# Side-chain swaps in a minibinder against ClpS

The target was the ATP-dependent Clp protease adapter protein ClpS from Rhodovibrio.

Target sequence: MNEDIVTPKTDASSKTARPRMYKVLLHNDDYTPREFVVAVLYSVFGMHESKAYSVMMTAHQQGTALVAVYAKDIAETKAQEACDMARQEGHPLMLSTEPDT

Starting binder: NKNKEEIEKLIKFLEEYSKEHGFLSEEQFKFLKKELKKAVNSKNLRKEILKIFKKVAKKFKVSYYELTKIFMKAERQ

Modelled complex:
């Protein structure tokens, strides 16, 4: 019996403690310039321009686009960094995180 | 050295932009140039340049986006 299971001694329960991966999602909006979105994907997420343009266009066409998948802390940091960059330039650009399955 | 050539091209673009728009003071540009030259042996040059730009943007309160735009323009050339 292990009522305060933090990381139980058994191997079976340690599998539920694996780091959960998180998606970073780009949301379309009608106000953020396209060249700015490309620059965010390039500089924050390490995409080359052609990939960044493709991801931006996916968000435009479908409402959202998958940007990347990271461990939770990194995903949240990267999404916040992108939003902060947008805020500095006066753009409403939104990136969010959610669990990857 | 490919990294050296890319850094010198970027410095030229930054210099031309700064002269045209007054983006960086002469002292600020000298600092940026010195930092960029330290990246010559980087295994991932692009990541190191963007890291330097973030440091410079914070230090001098200049636009990280404007620095990024200049870099993207230099890469196209």
């Amino acid at each position: 019996m292990n009522e305060d299971i933090v990381t139980p001694k058994t191997d079976a329960s340690s599998k539920t403690a694996r780091p959960r991966m998180y998606k970073v999602l780009l949301h379309n909006d009608d106000y953020t310039p396209r060249e700015f979105v490309v620059a965010v994907l390039y500089s924050v997420f390490g995409m080359h321009e052609s990939k960044a343009y493709s991801v931006m266009m996916t968000a435009h066409q479908q409402g959202t686009a998958l940007v990347a998948v990271y461990a939770k802390d990194i995903a949240e940091t990267k999404a916040q960094e992108a939003c902060d960059m947008a805020r500095q330039e006066g753009h409403p650009l939104m990136l969010s995180t959610e669990p990857d399955t | 050295n490919k990294n050296k050539e890319e850094i010198e091209k970027l410095i030229k673009f930054l210099e031309e932009y700064s002269k045209e728009h007054g983006f960086l003071s002469e002292e600020q540009f000298k600092f940026l140039k010195k930092e960029l030259k330290k990246a010559v042996n980087s295994k991932n040059l692009r990541k190191e340049i963007l890291k330097i730009f973030k440091k410079v943007a914070k230090k001098f309160k200049v636009s990280y986006y404007e620095l990024t735009k200049i870099f993207m323009k230099a890469e196209r050339q």

All structures and changes in binding described here were predicted, and none was measured.

## Design 1: L50V

Carrying L50V, the binder was predicted to bind far worse than the reference, meaning the best design so far, here the starting sequence. Leu50, on the binder's third helix, had rested against the target's Tyr42 and Ser43. Valine is a carbon shorter and may have fallen short of them, but the variant could not be placed reliably.

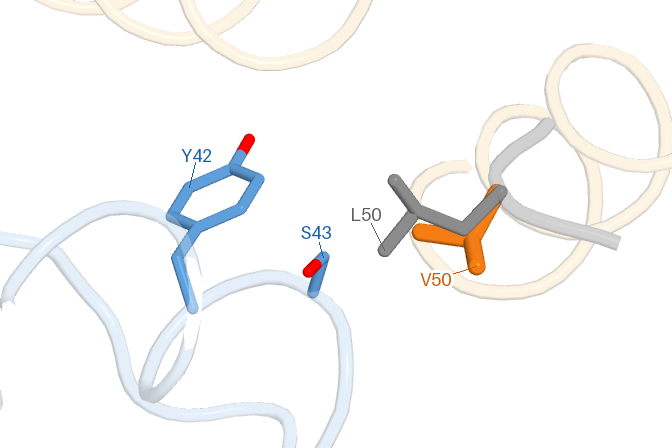
L50V beside target Tyr42 and Ser43, with the old side chain gray, the new one orange and target residues blue. These views use one predicted model apiece and draw its polar contacts as dashes; a bond that most other predictions lack is treated as absent in the text.

## Design 2: L50I and Y65F

Predicted binding after L50I and Y65F was sharply reduced. The first swap moved the branch point of the leucine facing target Tyr42 and Ser43. The second, on the binder's fourth helix, removed the hydroxyl that had hydrogen-bonded to target Glu35. No dependable complex emerged, and this pair alone could not apportion the loss.

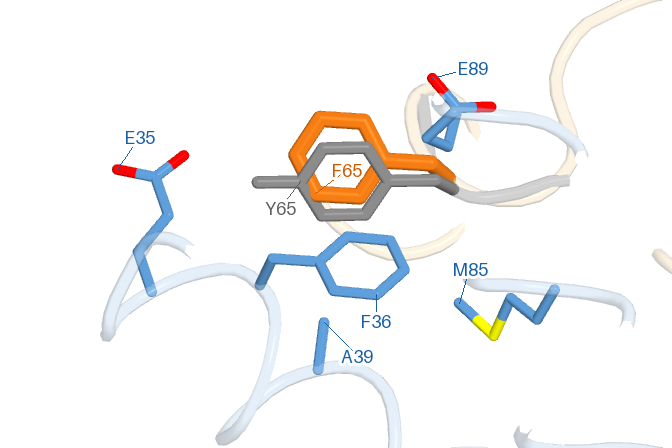
Y65F laid onto the reference pose, with target Glu35, Phe36, Ala39, Met85 and Glu89.

## Design 3: Y65L

With Y65L in place, the target was predicted to be engaged far worse than by the reference. Besides bonding to Glu35, the binder's Tyr65 had lain against target Phe36, Ala39, Met85 and Glu89. Leucine is hydrophobic but lacks the flat ring and polar tip, so it probably suited this partly acidic pocket poorly. Its own placement was uncertain.

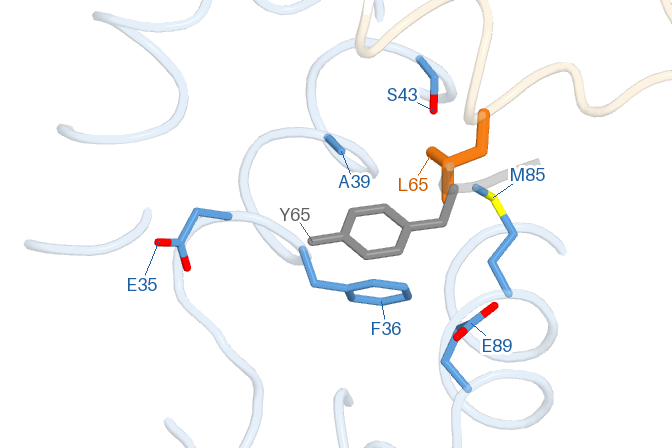
Y65L among target Glu35, Phe36, Ala39, Ser43, Met85 and Glu89.

## Design 4: Y65F

Under Y65F alone, computed affinity fell steeply, and the binder had no trustworthy docking position. Phenylalanine kept the ring and gave up only the hydroxyl. That suggested the polar tip mattered in the starting interface, whether through its bond to target Glu35 or through its fit at the pocket's acidic rim.

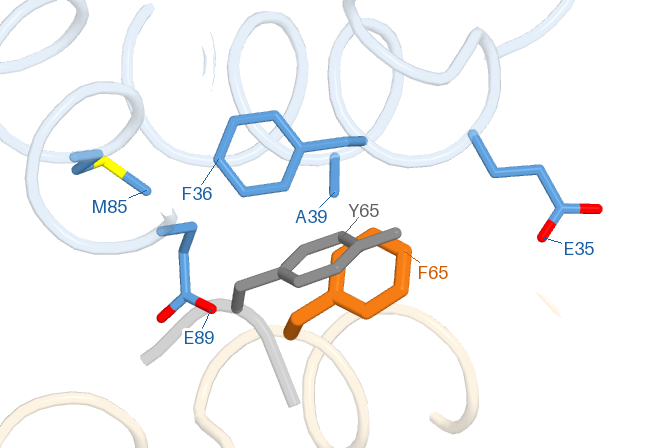
Y65F among target Glu35, Phe36, Ala39, Met85 and Glu89.

## Design 5: S63E and M72Q

S63E with M72Q yielded a binder expected to grip far less firmly than the reference. Ser63, in a binder loop, had hydrogen-bonded to target Glu89, while Met72 on the fourth helix had covered target Ala39, Tyr42 and Glu49. Repulsion between glutamates or a polar amide on a hydrophobic contact could each have hurt, but there was no reliable structure in which to check.

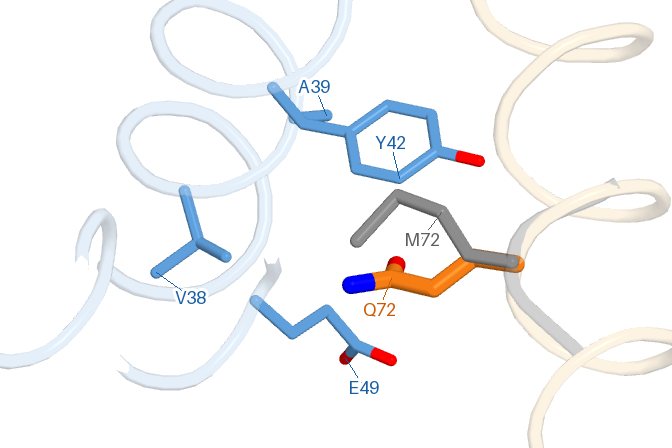
M72Q laid onto the reference pose, with target Val38, Ala39, Tyr42 and Glu49.

## Design 6: Y65E

Carrying Y65E, the binder was severely impaired in predicted binding, and its position on the target was unresolved. The swap removed the ring that had met target Phe36, Ala39 and Met85, and would have put a negative charge near Glu35 and Glu89. Lost packing and repulsion were both plausible costs.

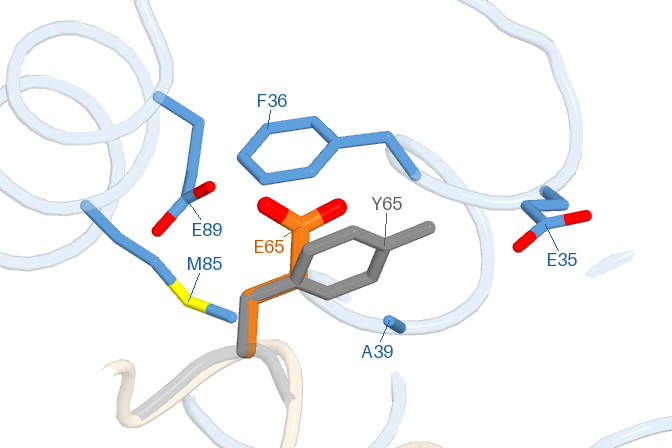
Y65E superimposed on the reference pose, with target Glu35, Phe36, Ala39, Met85 and Glu89.

## Design 7: E75I

Modelled binding after E75I was greatly reduced. Glu75, late in the binder's fourth helix, had both leaned on target Tyr42 and hydrogen-bonded to it. Isoleucine cannot make that bond, so the tyrosine hydroxyl may have lost a needed partner, although the new complex was too uncertain to show it.

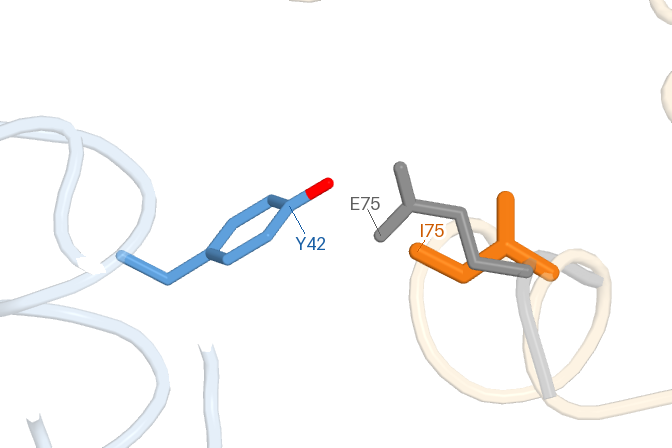
E75I beside target Tyr42.

## Design 8: L50I

With only L50I in place, predicted engagement was far worse than for the reference. Ile50 still touched target Ser43 but no longer Tyr42. The binder's Arg46 also lost its hydrogen bond to the Tyr42 backbone, while its Thr68 picked up target Ala39. In this setting, branching closer to the backbone seemed to loosen the hold around Tyr42.

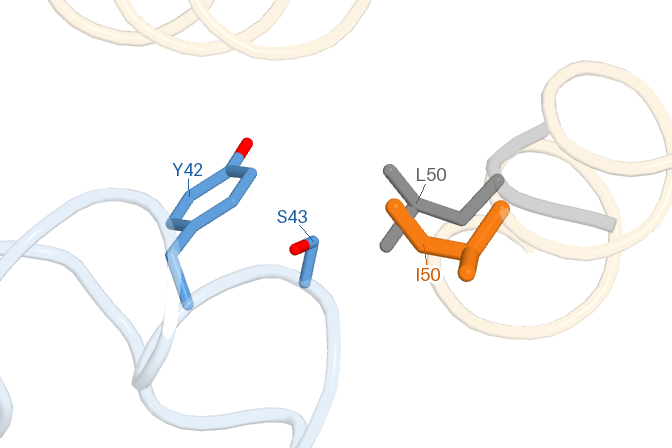
L50I beside target Tyr42 and Ser43.

## Design 9: K54Q and Y65Q

Under K54Q and Y65Q, predicted affinity dropped a long way, leaving no credible bound arrangement. Lys54, on the binder's third helix, had formed a salt bridge with target Glu81, which neutral glutamine cannot do. At binder position 65, glutamine offered polarity without a ring. Either loss could have contributed.

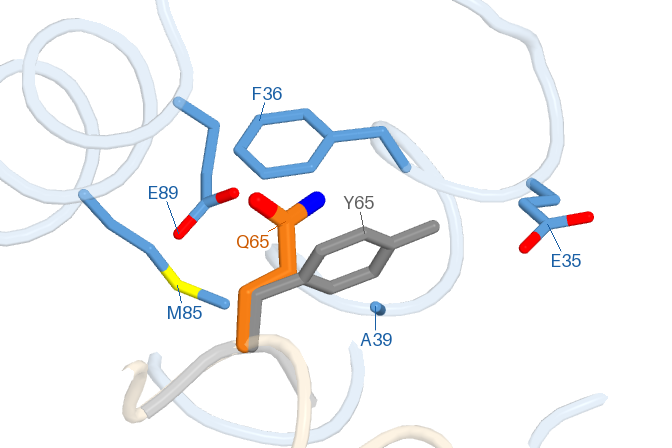
Y65Q laid onto the reference pose, with target Glu35, Phe36, Ala39, Met85 and Glu89.

## Design 10: T68V

T68V yielded a binder predicted to grip more firmly, and it became the reference. Thr68, on the binder's fourth helix, had contacted target Tyr42; valine touched both Tyr42 and Ser43. Trading a hydroxyl for a methyl at nearly constant size probably made this position easier to bury against the target helix. The gain came despite losing the salt bridge from binder Lys54 to target Glu81.

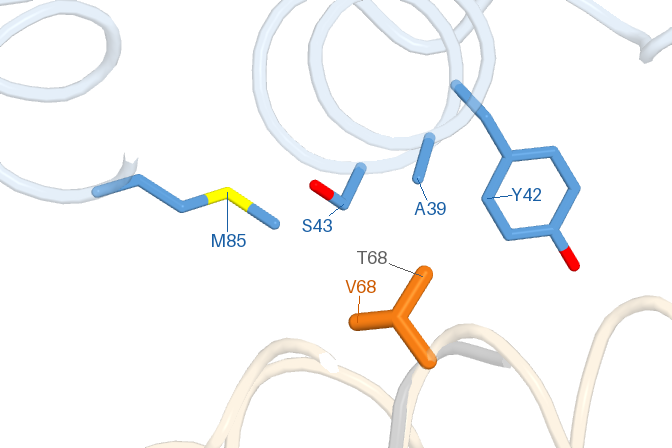
T68V among target Ala39, Tyr42, Ser43 and Met85.

## Design 11: Y64R and F71Q

Carrying Y64R and F71Q on top of T68V, the binder improved in predicted binding, and all three swaps went forward as the reference. On the fourth helix, Tyr64 had lain against target Ser43 and Met85. Arginine kept the Met85 contact and added a salt bridge to Glu81, a target residue that binder Lys54 now also touched and bridged again.

Further along, Gln71 preserved phenylalanine's contact with target Tyr42 and added a hydrogen bond. Both swaps thus supplied a polar partner while retaining some packing, a likely source of the gain, though neither could be credited alone.

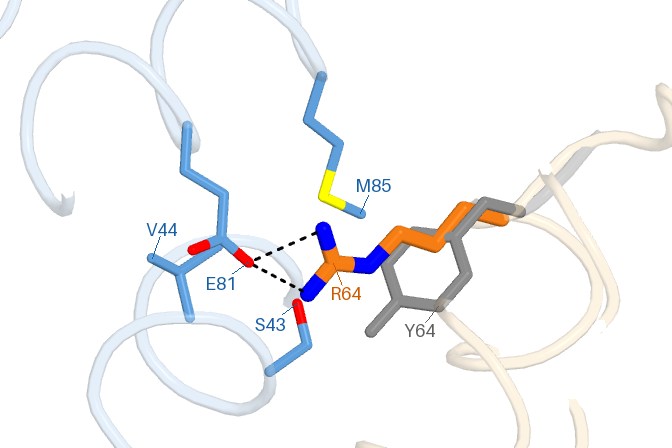
Y64R among target Ser43, Val44, Glu81 and Met85.

## Design 12: Y65M and Q71F

Computed binding after Y65M and Q71F was reduced. In the reference, binder Tyr65 now touched target Phe36, Ala39 and Glu89 without bonding to Glu35, so that bond was evidently not indispensable. Methionine kept Phe36 and Ala39 but missed Glu89, which also lost its hydrogen bond from binder Ser63. Restoring Phe71 kept the packing against target Tyr42 but removed a hydrogen bond there. The cost could have arisen at either site.

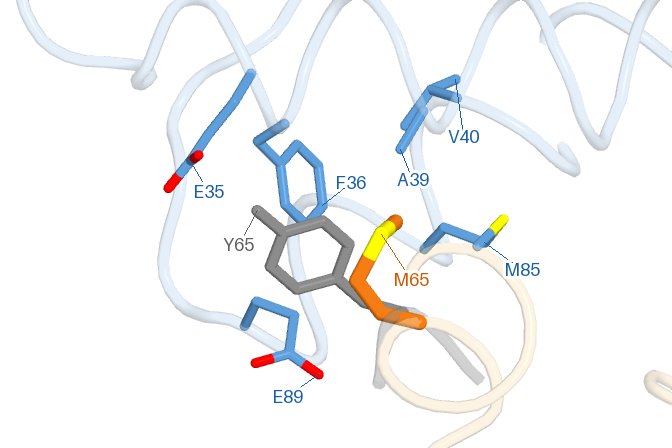
Y65M among target Glu35, Phe36, Ala39, Val40, Met85 and Glu89.

## Design 13: K54P

With K54P in place, the target was predicted to be engaged about as well as by the reference, which was retained. Lysine had touched target Glu81 and paired with its charge, whereas proline made no persistent contact. Binder Arg64 gained packing against Glu81 and may have compensated. Proline usually strains a helix, but no net penalty appeared.

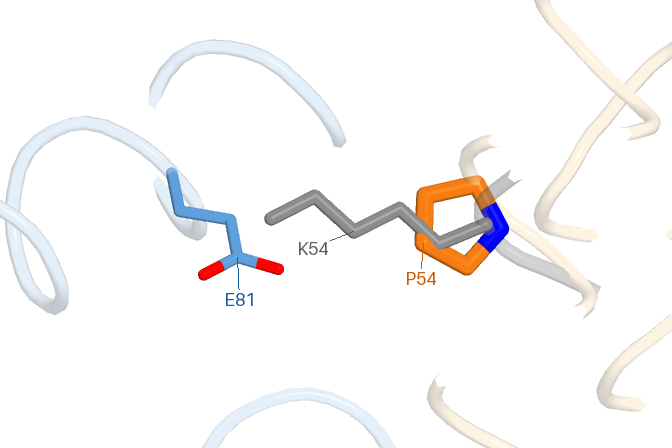
K54P beside target Glu81.

## Design 14: R46K and L50I

Under R46K and L50I, modelled affinity held roughly steady, and neither swap was kept. Arg46, on the binder's third helix, had contacted target Tyr42 and His48 and hydrogen-bonded to the latter. Lysine stayed against Tyr42 and bonded instead to the backbone of target Gly46 and Met47.

Ile50 again lost Tyr42 and kept Ser43, yet without the heavy penalty of design 8. Either the lysine or the three swaps already adopted might have cushioned it.

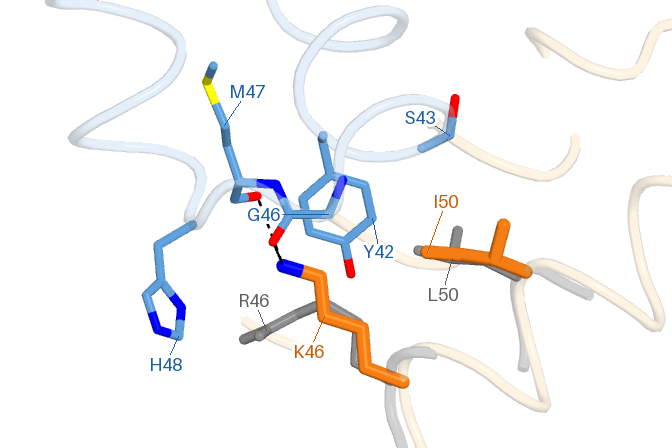
R46K and L50I with target Tyr42, Ser43, Gly46, Met47 and His48.

## Design 15: K69V and E75Q

K69V with E75Q yielded a binder expected to grip less firmly than the reference. Lys69 on the fourth helix, originally salt-bridged to target Glu35, by now only grazed it, as did valine. Binder Gln75 kept the hydrogen bond to target Tyr42 but lost glutamate's packing. That loss, or the removal of either charge, may have mattered; these modest contact changes did not settle it.

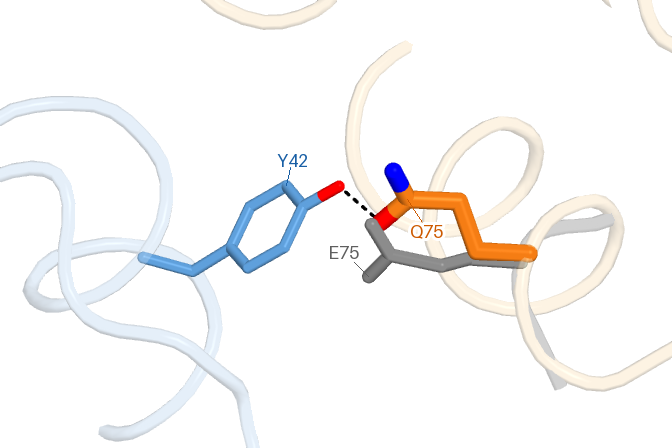
E75Q beside target Tyr42.

## Design 16: K54Y and V68M

Carrying K54Y and V68M, the binder was greatly impaired in predicted binding. Tyr54 touched target Glu81 without a salt bridge. The reference's Val68 had nestled against target Ala39, Tyr42 and Ser43, and methionine lost Ala39. Since proline had been tolerated at 54, a poor fit of the longer methionine was the likelier cause, though the bulky tyrosine could not be excluded.

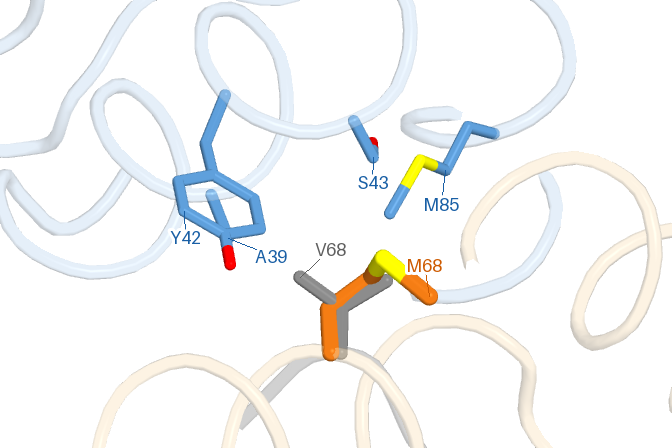
V68M among target Ala39, Tyr42, Ser43 and Met85.

## The final binder and what ClpS favors

The best was design 11, carrying Y64R, T68V and F71Q. It was predicted to bind far better than the start, with a confidently modelled interface.

Final sequence: NKNKEEIEKLIKFLEEYSKEHGFLSEEQFKFLKKELKKAVNSKNLRKEILKIFKKVAKKFKVSRYELVKIQMKAERQ

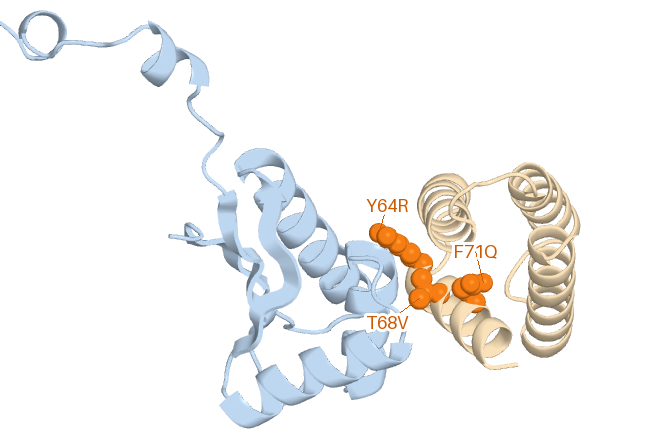
The final complex, with the target pale blue, the binder pale orange and the Y64R, T68V and F71Q side chains as orange spheres.

The predictions favored surrounding the target's Tyr42 with both hydrophobic and polar partners. On the binder, that meant Leu50, a compact Val68 and Met72 for packing, with Gln71 and Glu75 supplying hydrogen bonds as well as contact. In the pocket formed by target Phe36, Ala39 and Glu89, they favored tyrosine at binder position 65, and every design that replaced it fared worse.

The target's acidic residues were met by complementary binder side chains: Arg64 for Glu81, Ser63 for Glu89 and the untested Arg76 for Glu49. Binder Lys54 appeared dispensable in the final interface, and position 46 accepted lysine alongside Ile50.

The predictions argued against shortening binder Leu50 or making position 75 hydrophobic, and isoleucine at 50 depended on its setting. On the weaker evidence of paired swaps, they also discouraged an acid at 63, a long side chain at 68 and a polar one at 72.